Client: The target is a YqbF C-terminal domain-containing protein from Bacillaceae: MPKVQYKSKEGALHIGGGHFFYPNDPVEVSVEEKEQLLADYGEYLEEVLTPELHTKATLKKLNKEQQEAIIAQFDGDPVTPRNEEERITLILDLQEKKAAE

The starting nanobody, numbered sequentially along its chain, is: QVQLQESGGGLVQAGGSLRLSCAASGTLFNIVVEGWYRQAPGKEREFVAAIISDGKTNYADSVKGRFTISRDNAKNTVYLQMNSLKPEDTAVYYCAVNKQSAGTLDLTQYWGQGTQVTVSS

Backbone model:
Amino acid sequence: MPKVQYKSKEGALHIGGGHFFYPNDPVEVSVEEKEQLLADYGEYLEEVLTPELHTKATLKKLNKEQQEAIIAQFDGDPVTPRNEEERITLILDLQEKKAAE
Amino acid sequence: QVQLQESGGGLVQAGGSLRLSCAASGTLFNIVVEGWYRQAPGKEREFVAAIISDGKTNYADSVKGRFTISRDNAKNTVYLQMNSLKPEDTAVYYCAVNKQSAGTLDLTQYWGQGTQVTVSS
């Protein structure tokens, strides 16, 4: 389920009816509630997303330079892979290694 | 939206130096990787160098020890210092930036128009 929180580091947002949002305190809401809250209070609220993992399927939709950027982001060597399959394998390995830390 | 403006290309003799600049403007939050690529005539575009948000760098083997990527955060500009230039460095050089939306691994990639570097023998 989506989560929403107050953007600022201090204070709170009170939207009536005893509903408060606080810094670094994500609140689970329905998709419909998220859309309404961000429409009404988007200057003060932000959605908190759970990071997704890359998969072979999502990586295959990317071009070479996008795959190389992800390798660099994970502190890998973008030029070591010789082809797409090796780039994808490297990204998945780096991602798994980072998750184990 | 990110707009990139490359500059600093030109004609130089072998052994010479050039400094490329890539000035970024627009919505610049959440840039996580910045880099340089190059494309010589009849060849595929290839990776040259990257710098990530914590300052770590990566280089293609063909340029290690000769090229240095750096970033000036106050100017939102990425540089490529190219020393000991060789004729095989002749190419159009492109800068690229990668933005990551909060809470996702997706990257949106933006490119400059390219700047020509020609190294004469």

Consultant: All structures and binding changes here are computed predictions, not measurements.

Client: Binder Asn98, in CDR3, grazes target Ala69. Gain, loss or no change from p.Asn98Tyr?

Consultant: No predicted change. Tyrosine lies against the target's helical Glu65, Gln66 and Ala69, and hydrogen bonds form elsewhere, but binder Gln109 loses its hold on Glu65. These shifts may cancel, and the starting design remains the baseline.

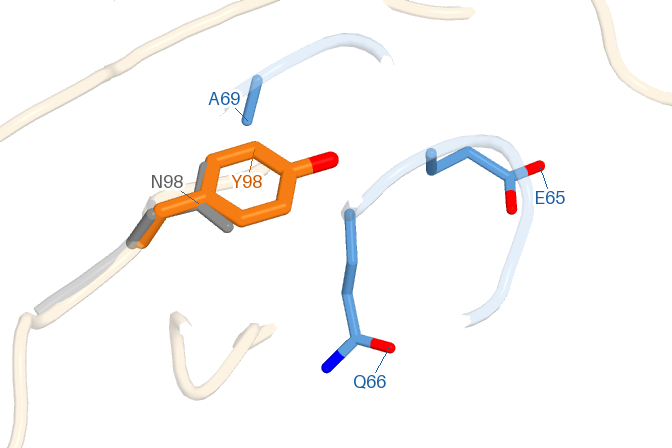
The p.Asn98Tyr edit, old side chain gray and new orange, with target Glu65, Gln66 and Ala69 in blue. Throughout, dashed lines are the polar contacts of just the one model drawn; the text goes by what most predictions agree on, which may be fewer bonds.

Client: Binder Gly103 skims target Leu49, Thr50 and Pro51, while binder Leu105 rests on target Glu52, Leu53 and His54. Is p.Gly103Trp/p.Leu105Phe likely to gain or lose affinity?

Consultant: Likely to lose it, by prediction. No reliable pose emerges. Two aromatic rings might crowd this target loop, but neither can be singled out.

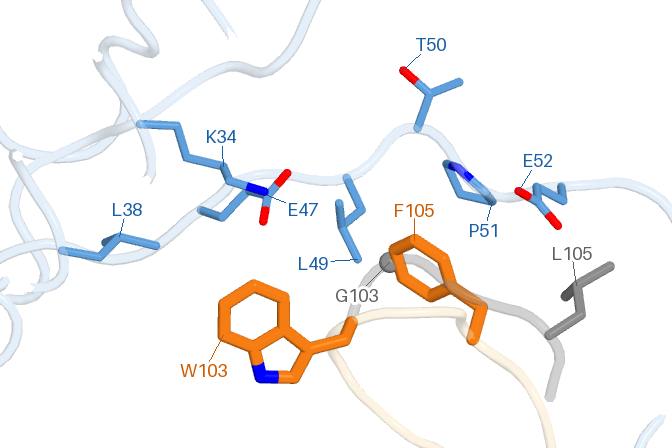
The p.Gly103Trp/p.Leu105Phe mutant overlaid on the baseline pose, near target Leu49, Thr50, Pro51 and Glu52.

Client: Binder Ala102, in CDR3, has no stable target contact. Sort p.Ala102Thr: stronger binder, weaker binder or no change.

Consultant: A much weaker predicted binder, with no dependable placement. The contacts do not explain why.

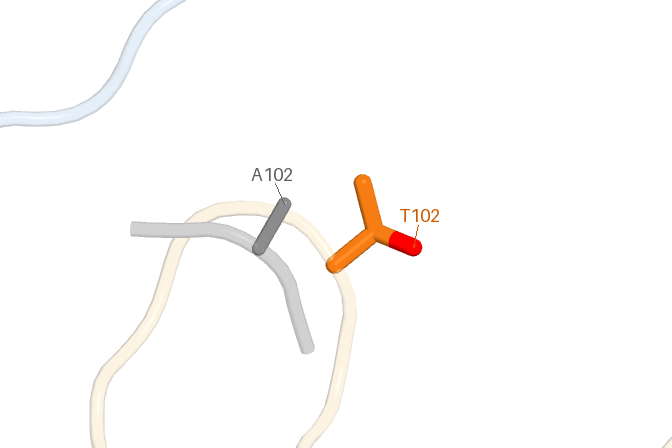
The p.Ala102Thr edit on the baseline pose, with no target residue nearby.

Client: Binder Val32, in CDR1, brushes target Gln73. What does p.Val32Glu do to binding?

Consultant: It weakens predicted binding. The pose is uncertain, but a charge may be costly where the interface partly shields it from water.

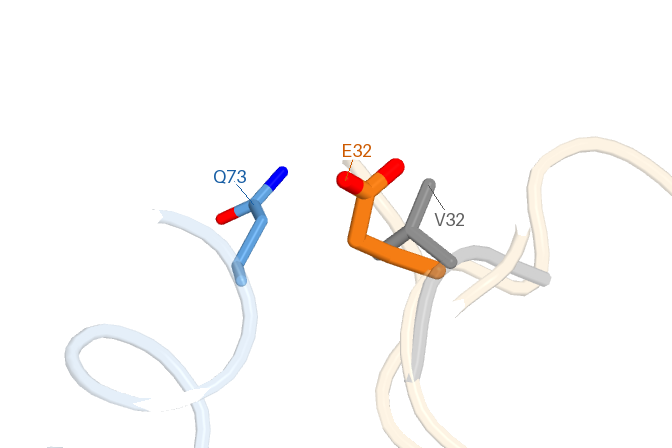
The p.Val32Glu edit on the baseline pose, beside target Gln73.

Client: That same target Gln73 hydrogen-bonds with binder Gln100. Does the nanobody bind better with p.Val32Asn/p.Gln100Ser?

Consultant: No, it is predicted to bind far worse, and cannot be placed confidently. Serine may be too short for that bond, and position 32 may prefer a nonpolar residue; the two effects are not separated.

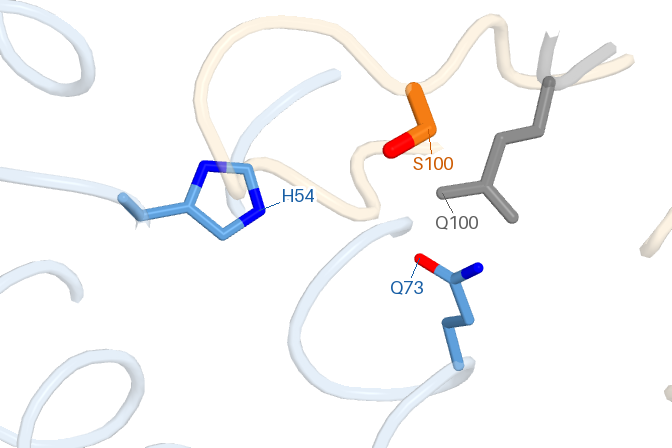
The p.Gln100Ser edit on the baseline pose, with target His54 and Gln73.

Client: Binder Leu28, in CDR1, makes no lasting target contact. Can the p.Leu28Ile mutant out-bind the baseline?

Consultant: No, the prediction is a tie. Isoleucine does not engage the target either, which probably explains it.

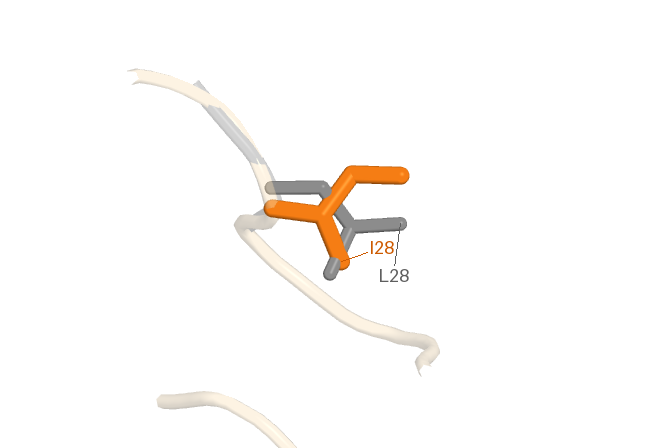
The p.Leu28Ile edit, with no target residue close enough to show.

Client: Binder Asn58, in CDR2, touches target Pro78 and hydrogen-bonds to the Gly76 backbone. Binder Gln109, in CDR3, lies against target Glu65 and Gln66, bonding to the former's backbone. Gain, loss or no change from p.Asn58His/p.Gln109Met?

Consultant: A predicted gain, making this the baseline. Histidine keeps both contacts, adds packing against target Asp75 and Gly76, and hydrogen-bonds to Asp75. Methionine gives up the backbone bond but retains the packing. A polar ring plausibly suits the target loop, although this mutant cannot divide the credit.

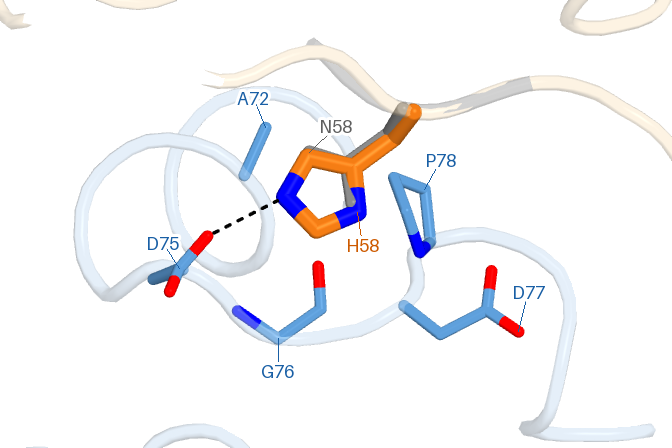
The p.Asn58His edit, with target Asp75, Gly76 and Pro78.

Client: Binder Lys56 forms a salt bridge with target Asp75, on the loop that binder His58 holds. Is p.Lys56Arg/p.His58Tyr likely to gain or lose affinity?

Consultant: It is expected to lose a great deal. No trustworthy pose results, so I can only suggest that the bulkier pair fits this loop poorly.

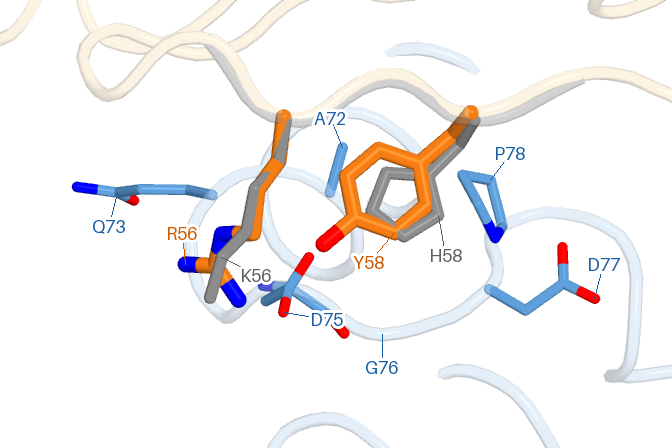
The p.Lys56Arg/p.His58Tyr mutant on the baseline pose, with target Asp75, Gly76, Asp77 and Pro78.

Client: Binder Ile52, in CDR2, sits against target Ala72 and Asp75. Where does p.Ile52Val belong: stronger, weaker or unchanged?

Consultant: Stronger, by prediction, and it joins the baseline. Valine meets target Ala72 and Gln73. The smaller side chain may fit the helix end more comfortably, even though some contacts disappear, including binder His58's hydrogen bond to target Asp75.

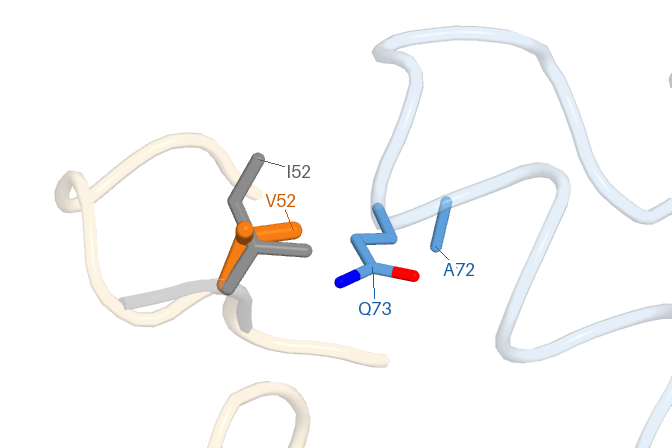
The p.Ile52Val edit, with target Ala72 and Gln73.

Client: Binder Asn98 still only just reaches target Ala69. What does p.Asn98Leu do to binding?

Consultant: It strengthens modelled binding and is carried forward. Leucine settles onto Ala69 as binder Leu107 leaves it, and binder Tyr37 gains a hydrogen bond to target Glu68. A medium-sized aliphatic group may suit alanine's methyl better than polar asparagine or bulky tyrosine, though tyrosine's tie comes from an earlier baseline.

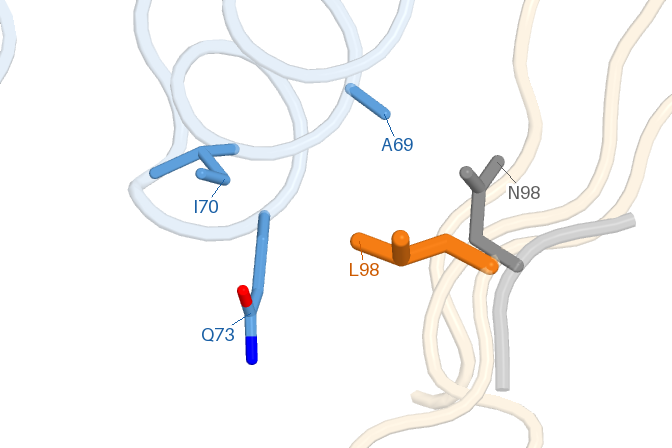
The p.Asn98Leu edit, with target Ala69, Ile70 and Gln73.

Client: Binder His58 now touches target Ala72, Asp75 and Pro78 and bonds to the Gly76 backbone; binder Tyr59 grazes target Asp77. Is binding better with p.His58Phe/p.Tyr59Trp?

Consultant: No, it is predicted to be worse. Phenylalanine covers target Ala72 and Asp75 through Pro78 but cannot make the hydrogen bond, while tryptophan merely skims target Asp77 and Val79. Binder Asp54 also ends up near the like-charged Asp75. The missing bond is a plausible cause, but either edit could contribute.

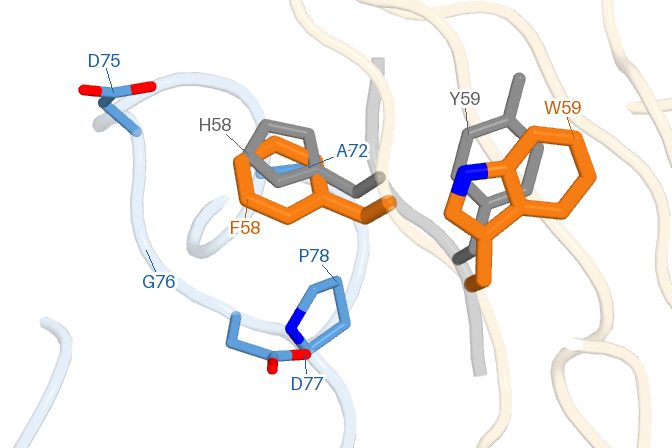
The p.His58Phe/p.Tyr59Trp mutant, with target Ala72 and Asp75 through Pro78.

Client: Binder Phe29 and Ile31, in CDR1, lack consistent target contacts. Can p.Phe29Ser/p.Ile31Val out-bind the baseline?

Consultant: No, they tie in the predictions, presumably because neither replacement engages the target. The baseline stays.

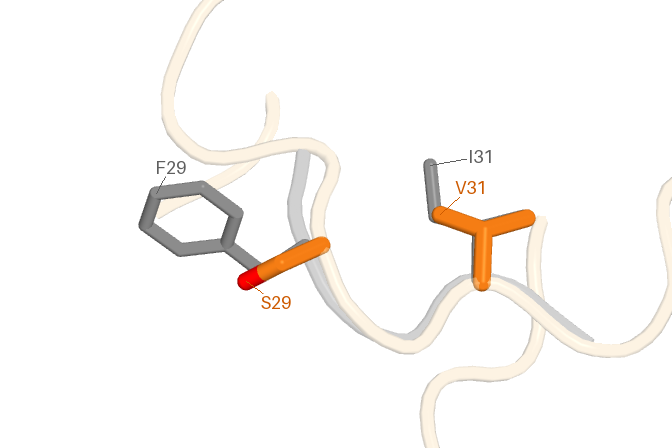
The p.Phe29Ser/p.Ile31Val mutant, with no target residue nearby.

Client: Binder Leu28 and CDR3's Lys99 also have no regular partner on the target. Gain, loss or no change from p.Leu28Ile/p.Lys99Arg?

Consultant: No computed change. Both edits conserve the chemistry and add no contact; neither is kept.

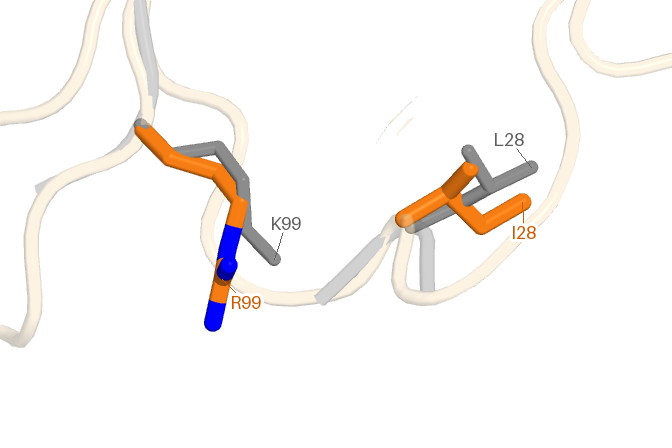
The p.Leu28Ile/p.Lys99Arg mutant, with no target residue in range.

Client: Binder Phe29 stays off the interface, whereas binder His58 contacts target Ala72, Asp75, Gly76 and Pro78. Assess p.Phe29Ser/p.His58Asn: affinity gained or lost?

Consultant: A loss is expected. Asparagine keeps Ala72, Pro78 and the Gly76 bond but drops Asp75, and binder Val52 slips off Ala72. Binder Ser29 makes no steady contact and is tolerated in the earlier pairing, so losing histidine is the likelier cause.

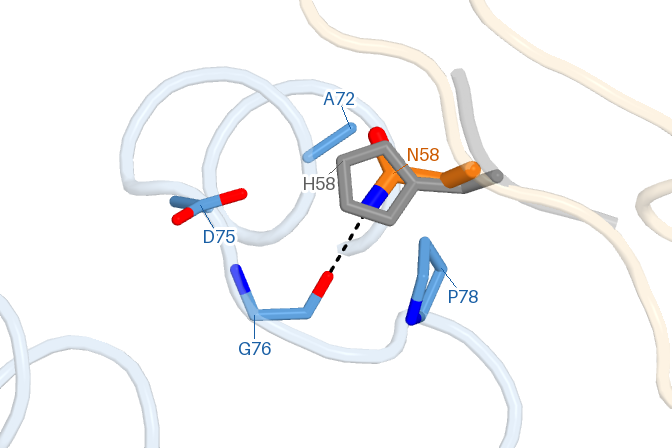
The p.His58Asn edit, with target Ala72, Asp75, Gly76 and Pro78.

Client: Binder Ile31 has no firm target contact. Is p.Ile31Val alone stronger, weaker or unchanged?

Consultant: Unchanged in predicted binding, probably because valine also stays clear of the target. It is not carried forward.

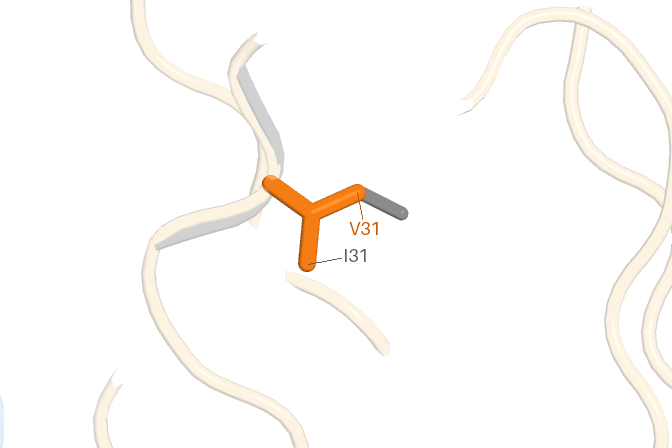
The p.Ile31Val edit, with no target residue close by.

Client: Binder Val52 rests on target Ala72 and Gln73, while binder His58 spans Ala72 and the following loop. What does p.Val52Ser/p.His58Met do to binding?

Consultant: It greatly weakens predicted binding. Serine scarcely reaches target Ala72 and Asp75, methionine retains only Ala72, and binder Lys56 loses its salt bridge to Asp75. Together the edits seem to strip away both nonpolar packing and polar anchoring.

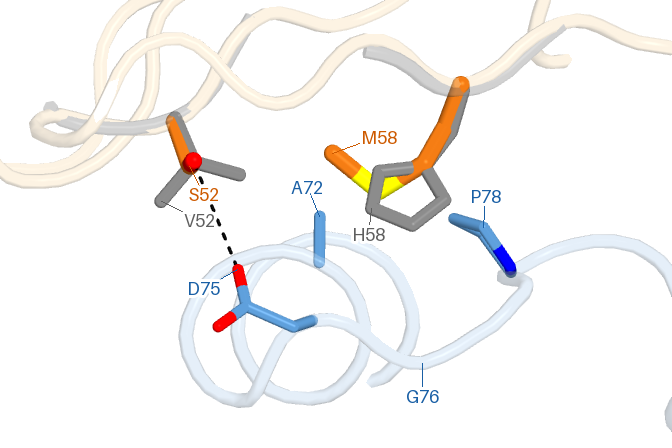
The p.Val52Ser/p.His58Met mutant, with target Ala72, Asp75, Gly76 and Pro78.

Client: Which design is best overall?

Consultant: The one carrying p.Ile52Val/p.Asn58His/p.Asn98Leu/p.Gln109Met. It is predicted to bind far better than the start, with moderate confidence in its interface. Its sequence is: QVQLQESGGGLVQAGGSLRLSCAASGTLFNIVVEGWYRQAPGKEREFVAAIVSDGKTHYADSVKGRFTISRDNAKNTVYLQMNSLKPEDTAVYYCAVLKQSAGTLDLTMYWGQGTQVTVSS

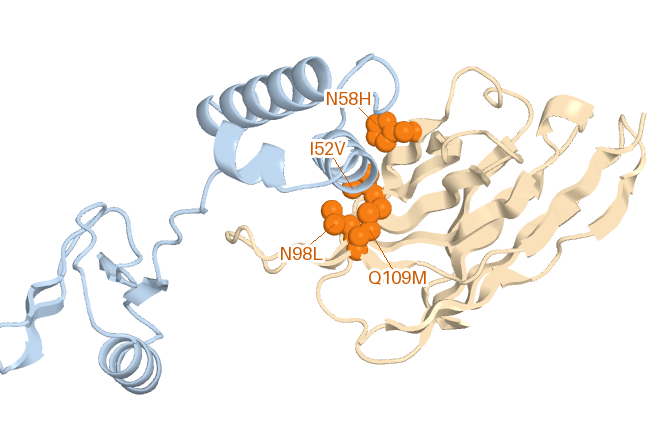
The final complex, target pale blue and binder pale orange, with side chains that differ from the start as orange spheres.

Client: What does this target want from a binder?

Consultant: Along the target helix from Lys64 to Gln73, the predictions favor aliphatic binder side chains: Val32 and Val33 on Gln73, Val52 on Ala72, Leu98 on Ala69, Leu107 on Ile70, and Met109 on Glu65 and Gln66. Polar partners surround them: binder Glu44 and Arg45 form salt bridges with target Lys64 and Glu65, and binder Tyr37 and Gln100 hydrogen-bond to target Glu68 and Gln73. Many of these roles rest on modelled contacts alone.

At the target's Asp75 to Val79 loop, they favor binder His58, which combines ring packing with a hydrogen bond to the backbone, alongside a positive Lys56 and an aromatic Phe47. At the target loop around Glu52, they favor keeping binder Ala102, Gly103 and Leu105.

They argue against extra bulk in that CDR3 stretch, polar replacements for binder Val32 or Val52, shortening Gln100 and replacing His58, though most of that evidence comes from paired edits. The edits at binder positions 28, 29, 31 and 99 offer no predicted benefit.